Client: A tryptophan sits in a loop at this site on L-rhamnose mutarotase, near a cluster of methionines. What does an antibody Fv need to bind there?

The target sequence is: MSNQDRIYYLTLDLKDDQNLIQLYEEHHKKIWPEITKGIKDSGVLNMQIYRVSTRLFMVMEVDEYFSFEKMEQMDKNNQKVQQWQNLMDQFQQRLPYAQNGEKWVLLQKIFDLKEQ

The starting Fv is: VH: QVQLVESGGGVVRPGRSLRLSCAASGFTFSSYDMNWVRQAPGKGLEWVAYITSNDGNKYYRDSVKGRFTISRDDSKNTLYLQMNSLRTEDTAVYYCAREDHIEVMFSRLQAGMDVWGLGTTVTVSS VL: DIVMTQSPLSLSVTPGEPASISCRSSQSVQISAVIKFLDWYLQKPGHSPQLLIYLGSDRASGVPDRFSGSGSGTEYTLKISRVEAEDVGVYYCMQGLDNTYTFGQGTKLEIK

Computed backbone of the complex, before any changes:
Amino acid sequence: MSNQDRIYYLTLDLKDDQNLIQLYEEHHKKIWPEITKGIKDSGVLNMQIYRVSTRLFMVMEVDEYFSFEKMEQMDKNNQKVQQWQNLMDQFQQRLPYAQNGEKWVLLQKIFDLKEQ
Amino acid sequence: QVQLVESGGGVVRPGRSLRLSCAASGFTFSSYDMNWVRQAPGKGLEWVAYITSNDGNKYYRDSVKGRFTISRDDSKNTLYLQMNSLRTEDTAVYYCAREDHIEVMFSRLQAGMDVWGLGTTVTVSS
Amino acid sequence: DIVMTQSPLSLSVTPGEPASISCRSSQSVQISAVIKFLDWYLQKPGHSPQLLIYLGSDRASGVPDRFSGSGSGTEYTLKISRVEAEDVGVYYCMQGLDNTYTFGQGTKLEIK
Repeated sequence: MSNQDRIYYLTLDLKDDQNLIQLYEEHHKKIWPEITKGIKDSGVLNMQIYRVSTRLFMVMEVDEYFSFEKMEQMDKNNQKVQQWQNLMDQFQQRLPYAQNGEKWVLLQKIFDLKEQ
Repeated sequence: QVQLVESGGGVVRPGRSLRLSCAASGFTFSSYDMNWVRQAPGKGLEWVAYITSNDGNKYYRDSVKGRFTISRDDSKNTLYLQMNSLRTEDTAVYYCAREDHIEVMFSRLQAGMDVWGLGTTVTVSS
Repeated sequence: DIVMTQSPLSLSVTPGEPASISCRSSQSVQISAVIKFLDWYLQKPGHSPQLLIYLGSDRASGVPDRFSGSGSGTEYTLKISRVEAEDVGVYYCMQGLDNTYTFGQGTKLEIK
């Protein structure tokens, strides 16, 4: 598998409140060290979050041992991750087409220039 | 002590309205999704509605859509159910139940209805 | 609506013996290997329901380890390894997929 097969793209919204958007960004300037450790221990090599208005876009690069299932299981057993995510819930807005329990929605690739 | 106390039940004729209340104490009410679940005499449990804590979304069983409205007032630690156009098949004990979640990075995991009230009885008869 | 069908509807068990209750859904209530929107509740005579199992297999706080949940897709099972007198009541499964909840019809457990 190429490295491109280990990159995931996800989206989520923020609540449409300028104060909450600003606080969300402030929290991401220096996240809790335990969260950084949890992300890396799950097999995430790199993660970036971008915003336009209320829309977030995440790019996540993972190692060969990563799976969403494994990360979810580790998060269920990590109280600091849960505390951080409860904080994030104050800012985040469920997408209208998200399934029950889905927060960040995985994007589907519809075009790849290299395949043309 | 974590507690939920329902009130507002009674006996009414079909077509009338009732408003149920559920007073919460001993926990951070605003952090929990809240449910109404009913049980007709001698019958099983039937989910009615729930309202989320984080964004206030409301969900209903089909048979009550358009007739019932769930709401919450986090400043009063109170959950409500406005029941309009009541029918005889709405006769039941109505329970208030809180629902916990496990917030993880990509998901909001349902952790079940872990605290229930004692219920309030609604009787709809002619 | 997702229909939840329990089997058996009634069971009589000698104290100390195991019991098993099945719950079948009309469509999968599992969205991932970890996430199974399936709960089990017990309603003891004269009491409000109490949560036993959530997410298919996770025990609620204070629930003894003789209770276990398992299953996937459309088929779920609650097992009691050694039934005690306090386990008498009606057991309900419940699904939570698509933000609408449905209970099974209930299974009455009695001591023989």

Consultant: The structures and binding effects we discuss are all inferred by computation, not measured. Binder residues carry HC or LC for heavy or light chain, unprefixed residues are the target's, and numbering is sequential along each chain.

Your tryptophan is Trp104. With Leu10, Met58, Met60, Phe68 and Met71, it forms a hydrophobic pocket around HC Phe106 of CDR-H3. Nearby are helices bearing the acidic Glu69, Glu72, Asp75 and Asp89.

Client: What does HC V104T, in CDR-H3, do?

Consultant: Predicted affinity rises, and this becomes the parent sequence. Like valine, threonine rests against Asp75 and makes a backbone hydrogen bond to Lys103, but it also touches and hydrogen-bonds to Glu72. A similar shape with a hydroxyl probably suits this acidic surface better.

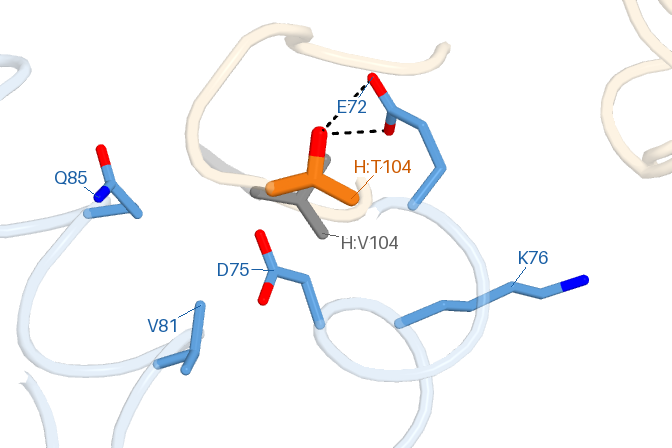
HC V104T, with the old side chain gray, the new one orange, and target residues including Glu72 and Asp75 blue. These views use one predicted model apiece and draw its polar contacts as dashes; the text goes by what most predictions agree on, which may be fewer bonds.

Client: And LC V34S, in CDR-L1?

Consultant: Predicted affinity is about the same, so the parent sequence stays. Valine lies against Gln73, whereas serine only grazes Glu69, and light-chain contacts with Asn100 rearrange. The valine's packing seems to contribute little.

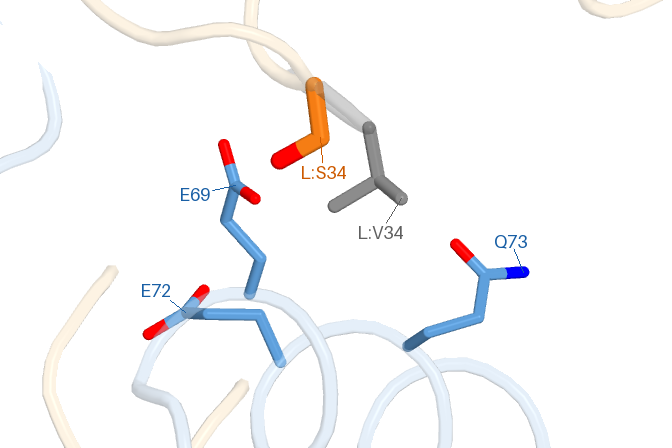
LC V34S beside target Glu69, Glu72 and Gln73.

Client: What about a larger ring in the pocket, HC F106W?

Consultant: It is predicted to bind about as tightly, and phenylalanine stays. Tryptophan keeps the pocket contacts and the backbone bond to Lys103, adding Met58 and Glu72 relative to the parent sequence. Some contacts elsewhere go, including HC Met105 against Ile39. The pocket apparently accepts extra bulk without rewarding it.

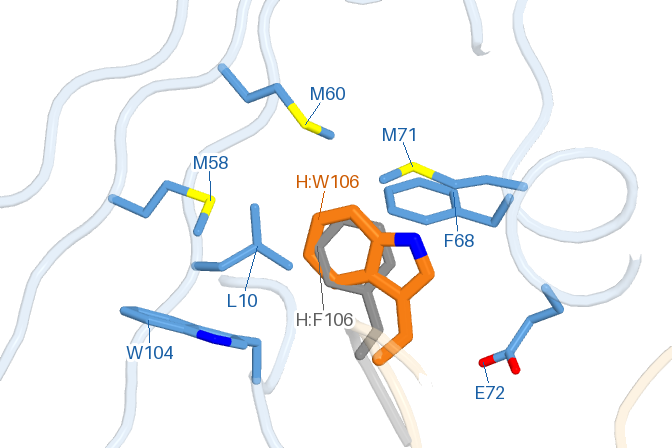
HC F106W among target Leu10, Met58, Met60, Phe68, Met71 and Trp104.

Client: How does its neighbour fare, with HC M105I?

Consultant: That design is predicted to bind more weakly and is dropped. Methionine reaches Ile39, Met47 and Met71. Isoleucine keeps Met71 and the backbone bond to Asp75, but trades the other two for packing against Asp75 and Val81. Its shorter, branched side chain probably cannot reach as far into the hydrophobic patch.

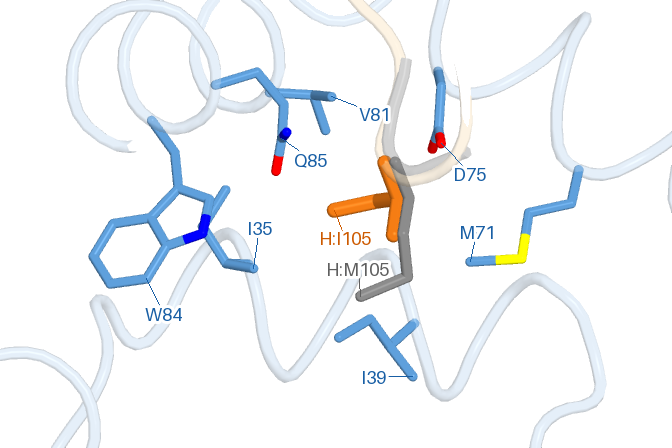
HC M105I with target Ile39, Met71, Asp75 and Val81.

Client: What happens with HC N54K, in CDR-H2?

Consultant: Predicted affinity falls, so asparagine remains. Lysine forms a salt bridge with Asp89, but the position loses its backbone bond to Lys15, and HC Arg108 loses its own bridge to Asp89. The new charge may simply displace an existing partner, while hydrogen bonds to Gln82 and Asn86 also disappear.

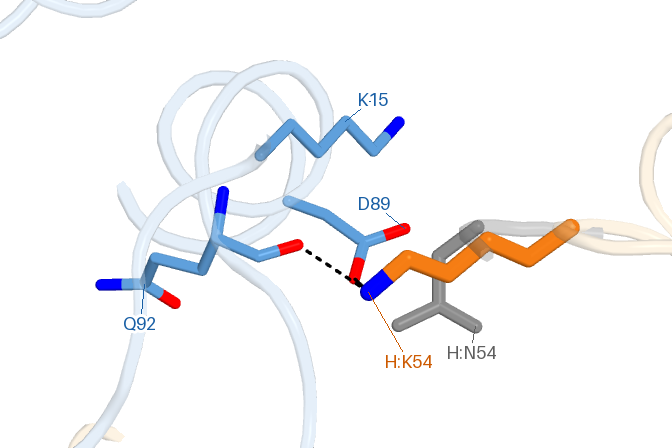
HC N54K near target Lys15, Asp89 and Gln92.

Client: Suppose HC S107G comes with LC F37Y and LC D58K?

Consultant: By the model, this design is far less likely to bind, and it is set aside. In the parent sequence, HC Ser107 hydrogen-bonds to Glu72, LC Phe37 meets Asn100, and LC Asp58 of CDR-L2 pairs with Lys76. The mutant cannot be placed reliably on the target, so its contacts are unknown. Repulsion from Lys76 or a floppier CDR-H3 is plausible, but no single mutation can be blamed.

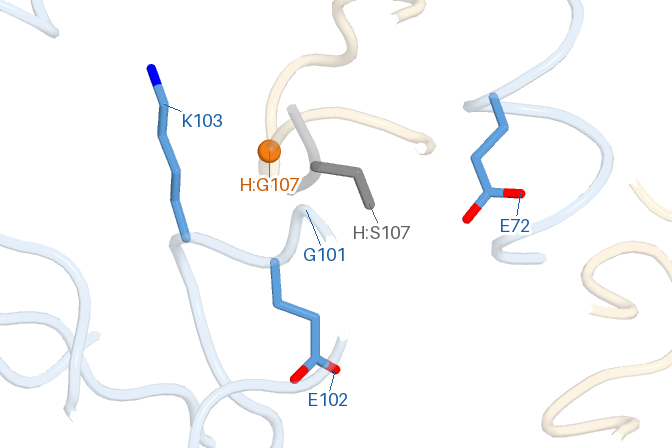
HC S107G with target Glu72, Gly101, Glu102 and Lys103.

Client: Suppose HC I102V comes with HC L109Y and LC A33K?

Consultant: This design is predicted to bind more tightly, and all three mutations enter the parent sequence. In CDR-H3, HC Leu109 has no stable contact, whereas tyrosine lies against Glu72 and Asn100 and hydrogen-bonds to Glu72. HC Val102 touches Lys76, as isoleucine does. LC Lys33 in CDR-L1 settles against Glu69, which alanine only brushes.

HC Thr104 loses its bonds to Glu72 and Lys103. The added reach and a positive charge near the acidic helix may outweigh that, though the credit cannot be divided.

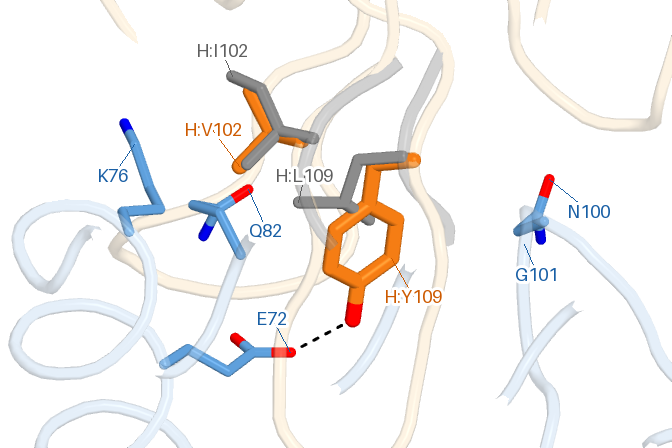
HC L109Y and HC I102V with target Glu72, Lys76 and Asn100.

Client: What does HC E103F do in CDR-H3?

Consultant: It raises predicted affinity and is carried forward. Glutamate makes a salt bridge with Lys103 but sits close to the like-charged Asp89. Phenylalanine gives up the bridge, keeps the backbone bond to Gln82, and extends the packing from Gln82 and Gln85 to Asn86 and Asp89. Broader coverage of the helix and relief from repulsion probably both help.

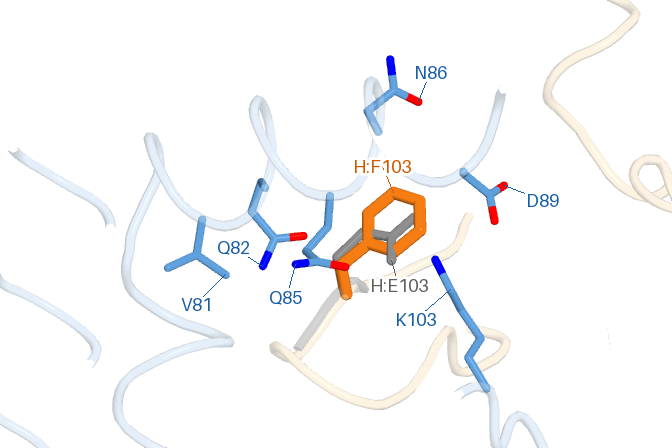
HC E103F with target Gln82, Gln85, Asn86, Asp89 and Lys103.

Client: And threonine there, HC F103T?

Consultant: Predicted affinity falls sharply, so phenylalanine stays. Threonine hydrogen-bonds to Asn86 and retains the backbone bond, but packs only against Gln85. Since it too is uncharged, removing the acid seems insufficient: the ring's broad surface appears to matter.

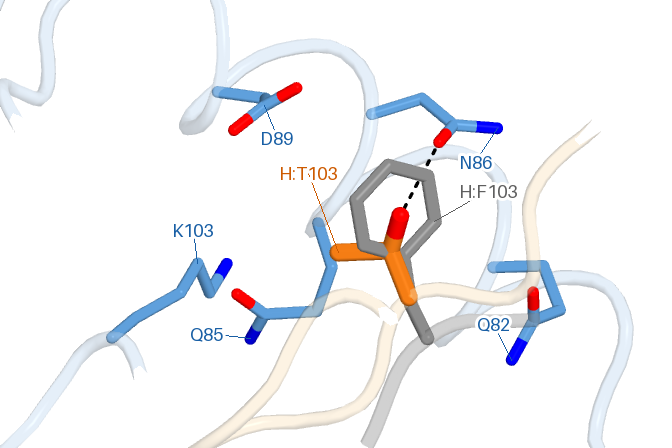
HC F103T beside target Gln82, Gln85, Asn86 and Asp89.

Client: How about LC S32G, in CDR-L1?

Consultant: The model makes it less likely to bind, and serine is retained. Its hydroxyl hydrogen-bonds to Glu72, while glycine holds no lasting contact. HC Tyr109 also leaves Asn100, and LC Val34 leaves Gln73, suggesting that the serine helps steady its surroundings.

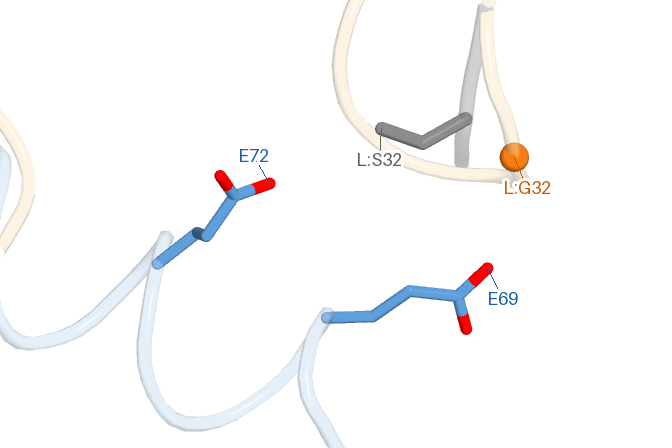
LC S32G near target Glu69 and Glu72.

Client: What comes of HC M105F?

Consultant: Predicted affinity hardly moves, and the parent sequence keeps methionine. Phenylalanine preserves contact with Ile39 and Met71 and the backbone bond to Asp75, exchanging packing on Asp75, Val81 and Gln85 for Met47 and Met58. Both residues reach Ile39, which may explain why they fare better than isoleucine.

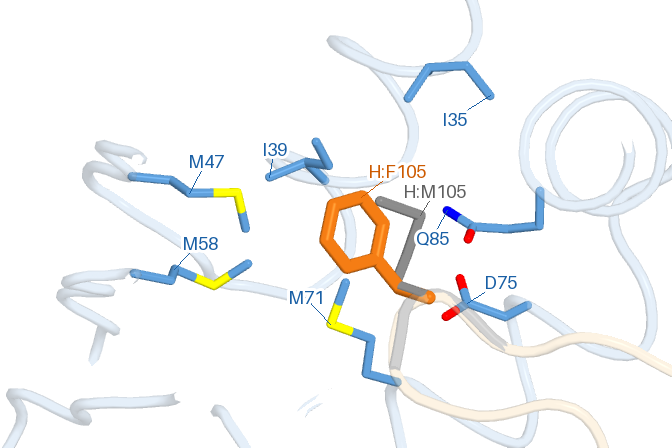
HC M105F among target Ile39, Met47, Met58 and Met71.

Client: What if the mutation is HC F103Y?

Consultant: It is about equally likely to bind, by the model, and is not adopted. Tyrosine covers the same four helix residues and adds hydrogen bonds to Asn86 and Asp89. Those bonds may only repay the cost of stripping water from the polar groups, leaving the ring as the useful part.

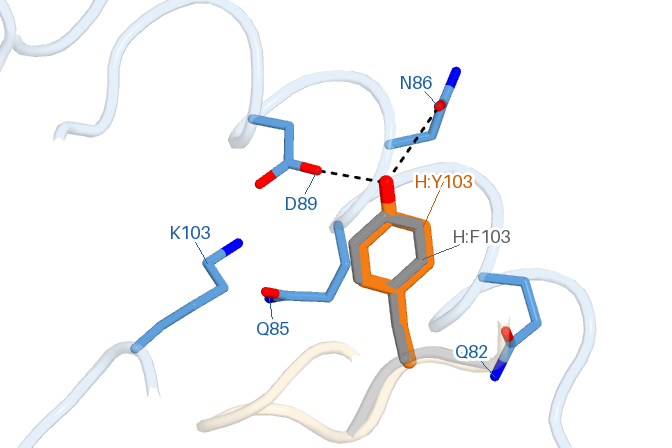
HC F103Y with target Gln82, Gln85, Asn86 and Asp89.

Client: How do HC V102N, HC F106L and LC F37I fare together?

Consultant: The design is predicted to bind much more weakly, so none is kept. HC Asn102 leaves Lys76 and scarcely reaches Gln82, and LC Ile37 only skims Asn100, where phenylalanine packs. HC Leu106 keeps the same pocket partners and backbone bonds, though it may fill the space less fully. Looser packing at several places is a reasonable inference, but the leucine's own effect is unknown.

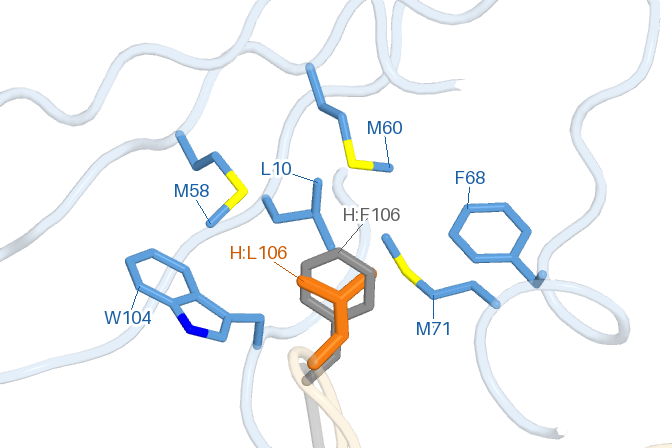
HC F106L among target Met58, Met60, Phe68, Met71 and Trp104.

Client: And HC T104Q?

Consultant: There is a large fall in predicted affinity, and threonine stays. Threonine nestles against Glu72 and Asp75. Glutamine still touches Glu72 and bonds to its backbone, but loses Asp75. Its neighbours slip too, HC Val102 from Lys76 and HC Met105 from its packing on Asp75. The longer side chain probably fits poorly, so polarity alone seems not to be enough.

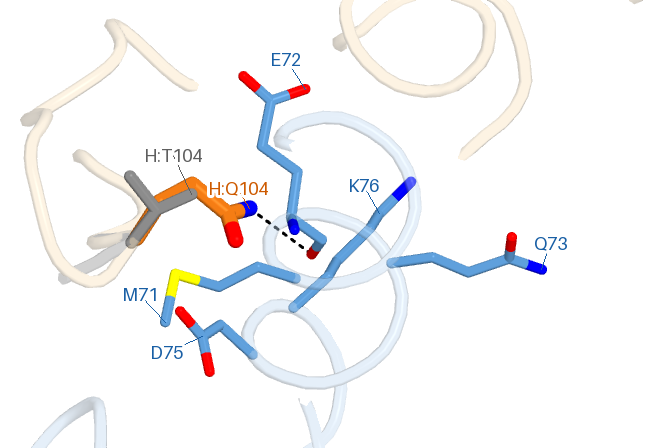
HC T104Q beside target Glu72, Asp75 and Lys76.

Client: What about HC R108K and HC Y109S, with LC L97M in CDR-L3?

Consultant: That combination is far less likely to bind, by the model, and the parent sequence stands. HC Lys108 preserves arginine's salt bridge to Asp89 and backbone bond to Gly101. LC Met97 gains a backbone bond to Asn100, which leucine hardly meets. HC Ser109, however, loses tyrosine's hold on Glu72 and Asn100. That is the most visible loss, although this design does not isolate it.

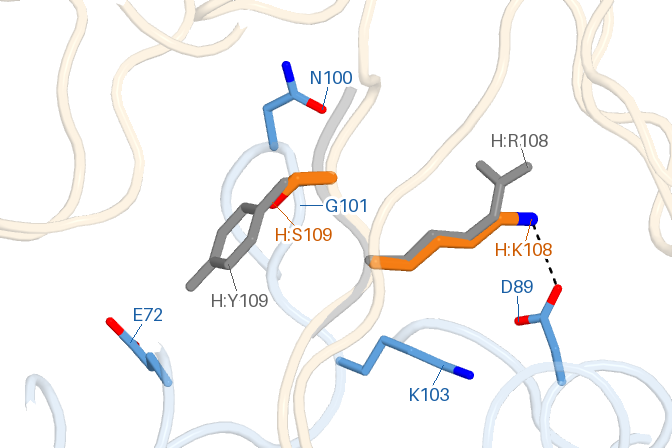
HC R108K and HC Y109S with target Glu72, Asp89, Asn100 and Gly101.

Client: Which design is best overall?

Consultant: The one combining HC I102V, HC E103F, HC V104T, HC L109Y and LC A33K. It is predicted to bind far more tightly than the starting Fv, with a confidently modelled interface.

Its sequence is: VH: QVQLVESGGGVVRPGRSLRLSCAASGFTFSSYDMNWVRQAPGKGLEWVAYITSNDGNKYYRDSVKGRFTISRDDSKNTLYLQMNSLRTEDTAVYYCAREDHVFTMFSRYQAGMDVWGLGTTVTVSS VL: DIVMTQSPLSLSVTPGEPASISCRSSQSVQISKVIKFLDWYLQKPGHSPQLLIYLGSDRASGVPDRFSGSGSGTEYTLKISRVEAEDVGVYYCMQGLDNTYTFGQGTKLEIK

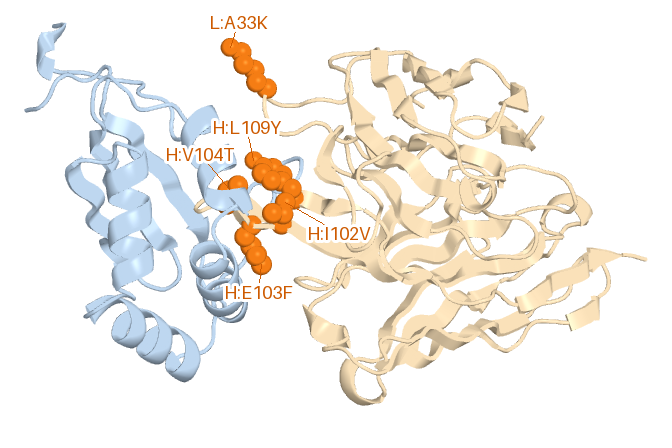
The whole final complex, with the target pale blue, the binder pale orange and side chains that differ from the start as orange spheres.

Client: So what does this target want from a binder?

Consultant: The predictions favor an interface carried by CDR-H3. They support phenylalanine or tryptophan at HC 106 in the Trp104 pocket, a hydrophobe long enough to reach Ile39 at HC 105, and an aromatic ring at HC 103 along the helix from Gln82 to Asp89.

Around Glu72, they favor hydroxyl-bearing residues: compact threonine at HC 104, serine at LC 32 and probably tyrosine at HC 109. The best design also retains the salt bridges of HC Arg108 and LC Asp58, and LC Phe37 against Asn100, though these positions, like HC 109, change only in combinations.

They disfavor short, branched residues at HC 103 and HC 105, glutamine at HC 104, glycine at LC 32, and a lysine at HC 54 that may compete for Asp89. An extra hydrogen bond seems a poor trade here when it costs close packing.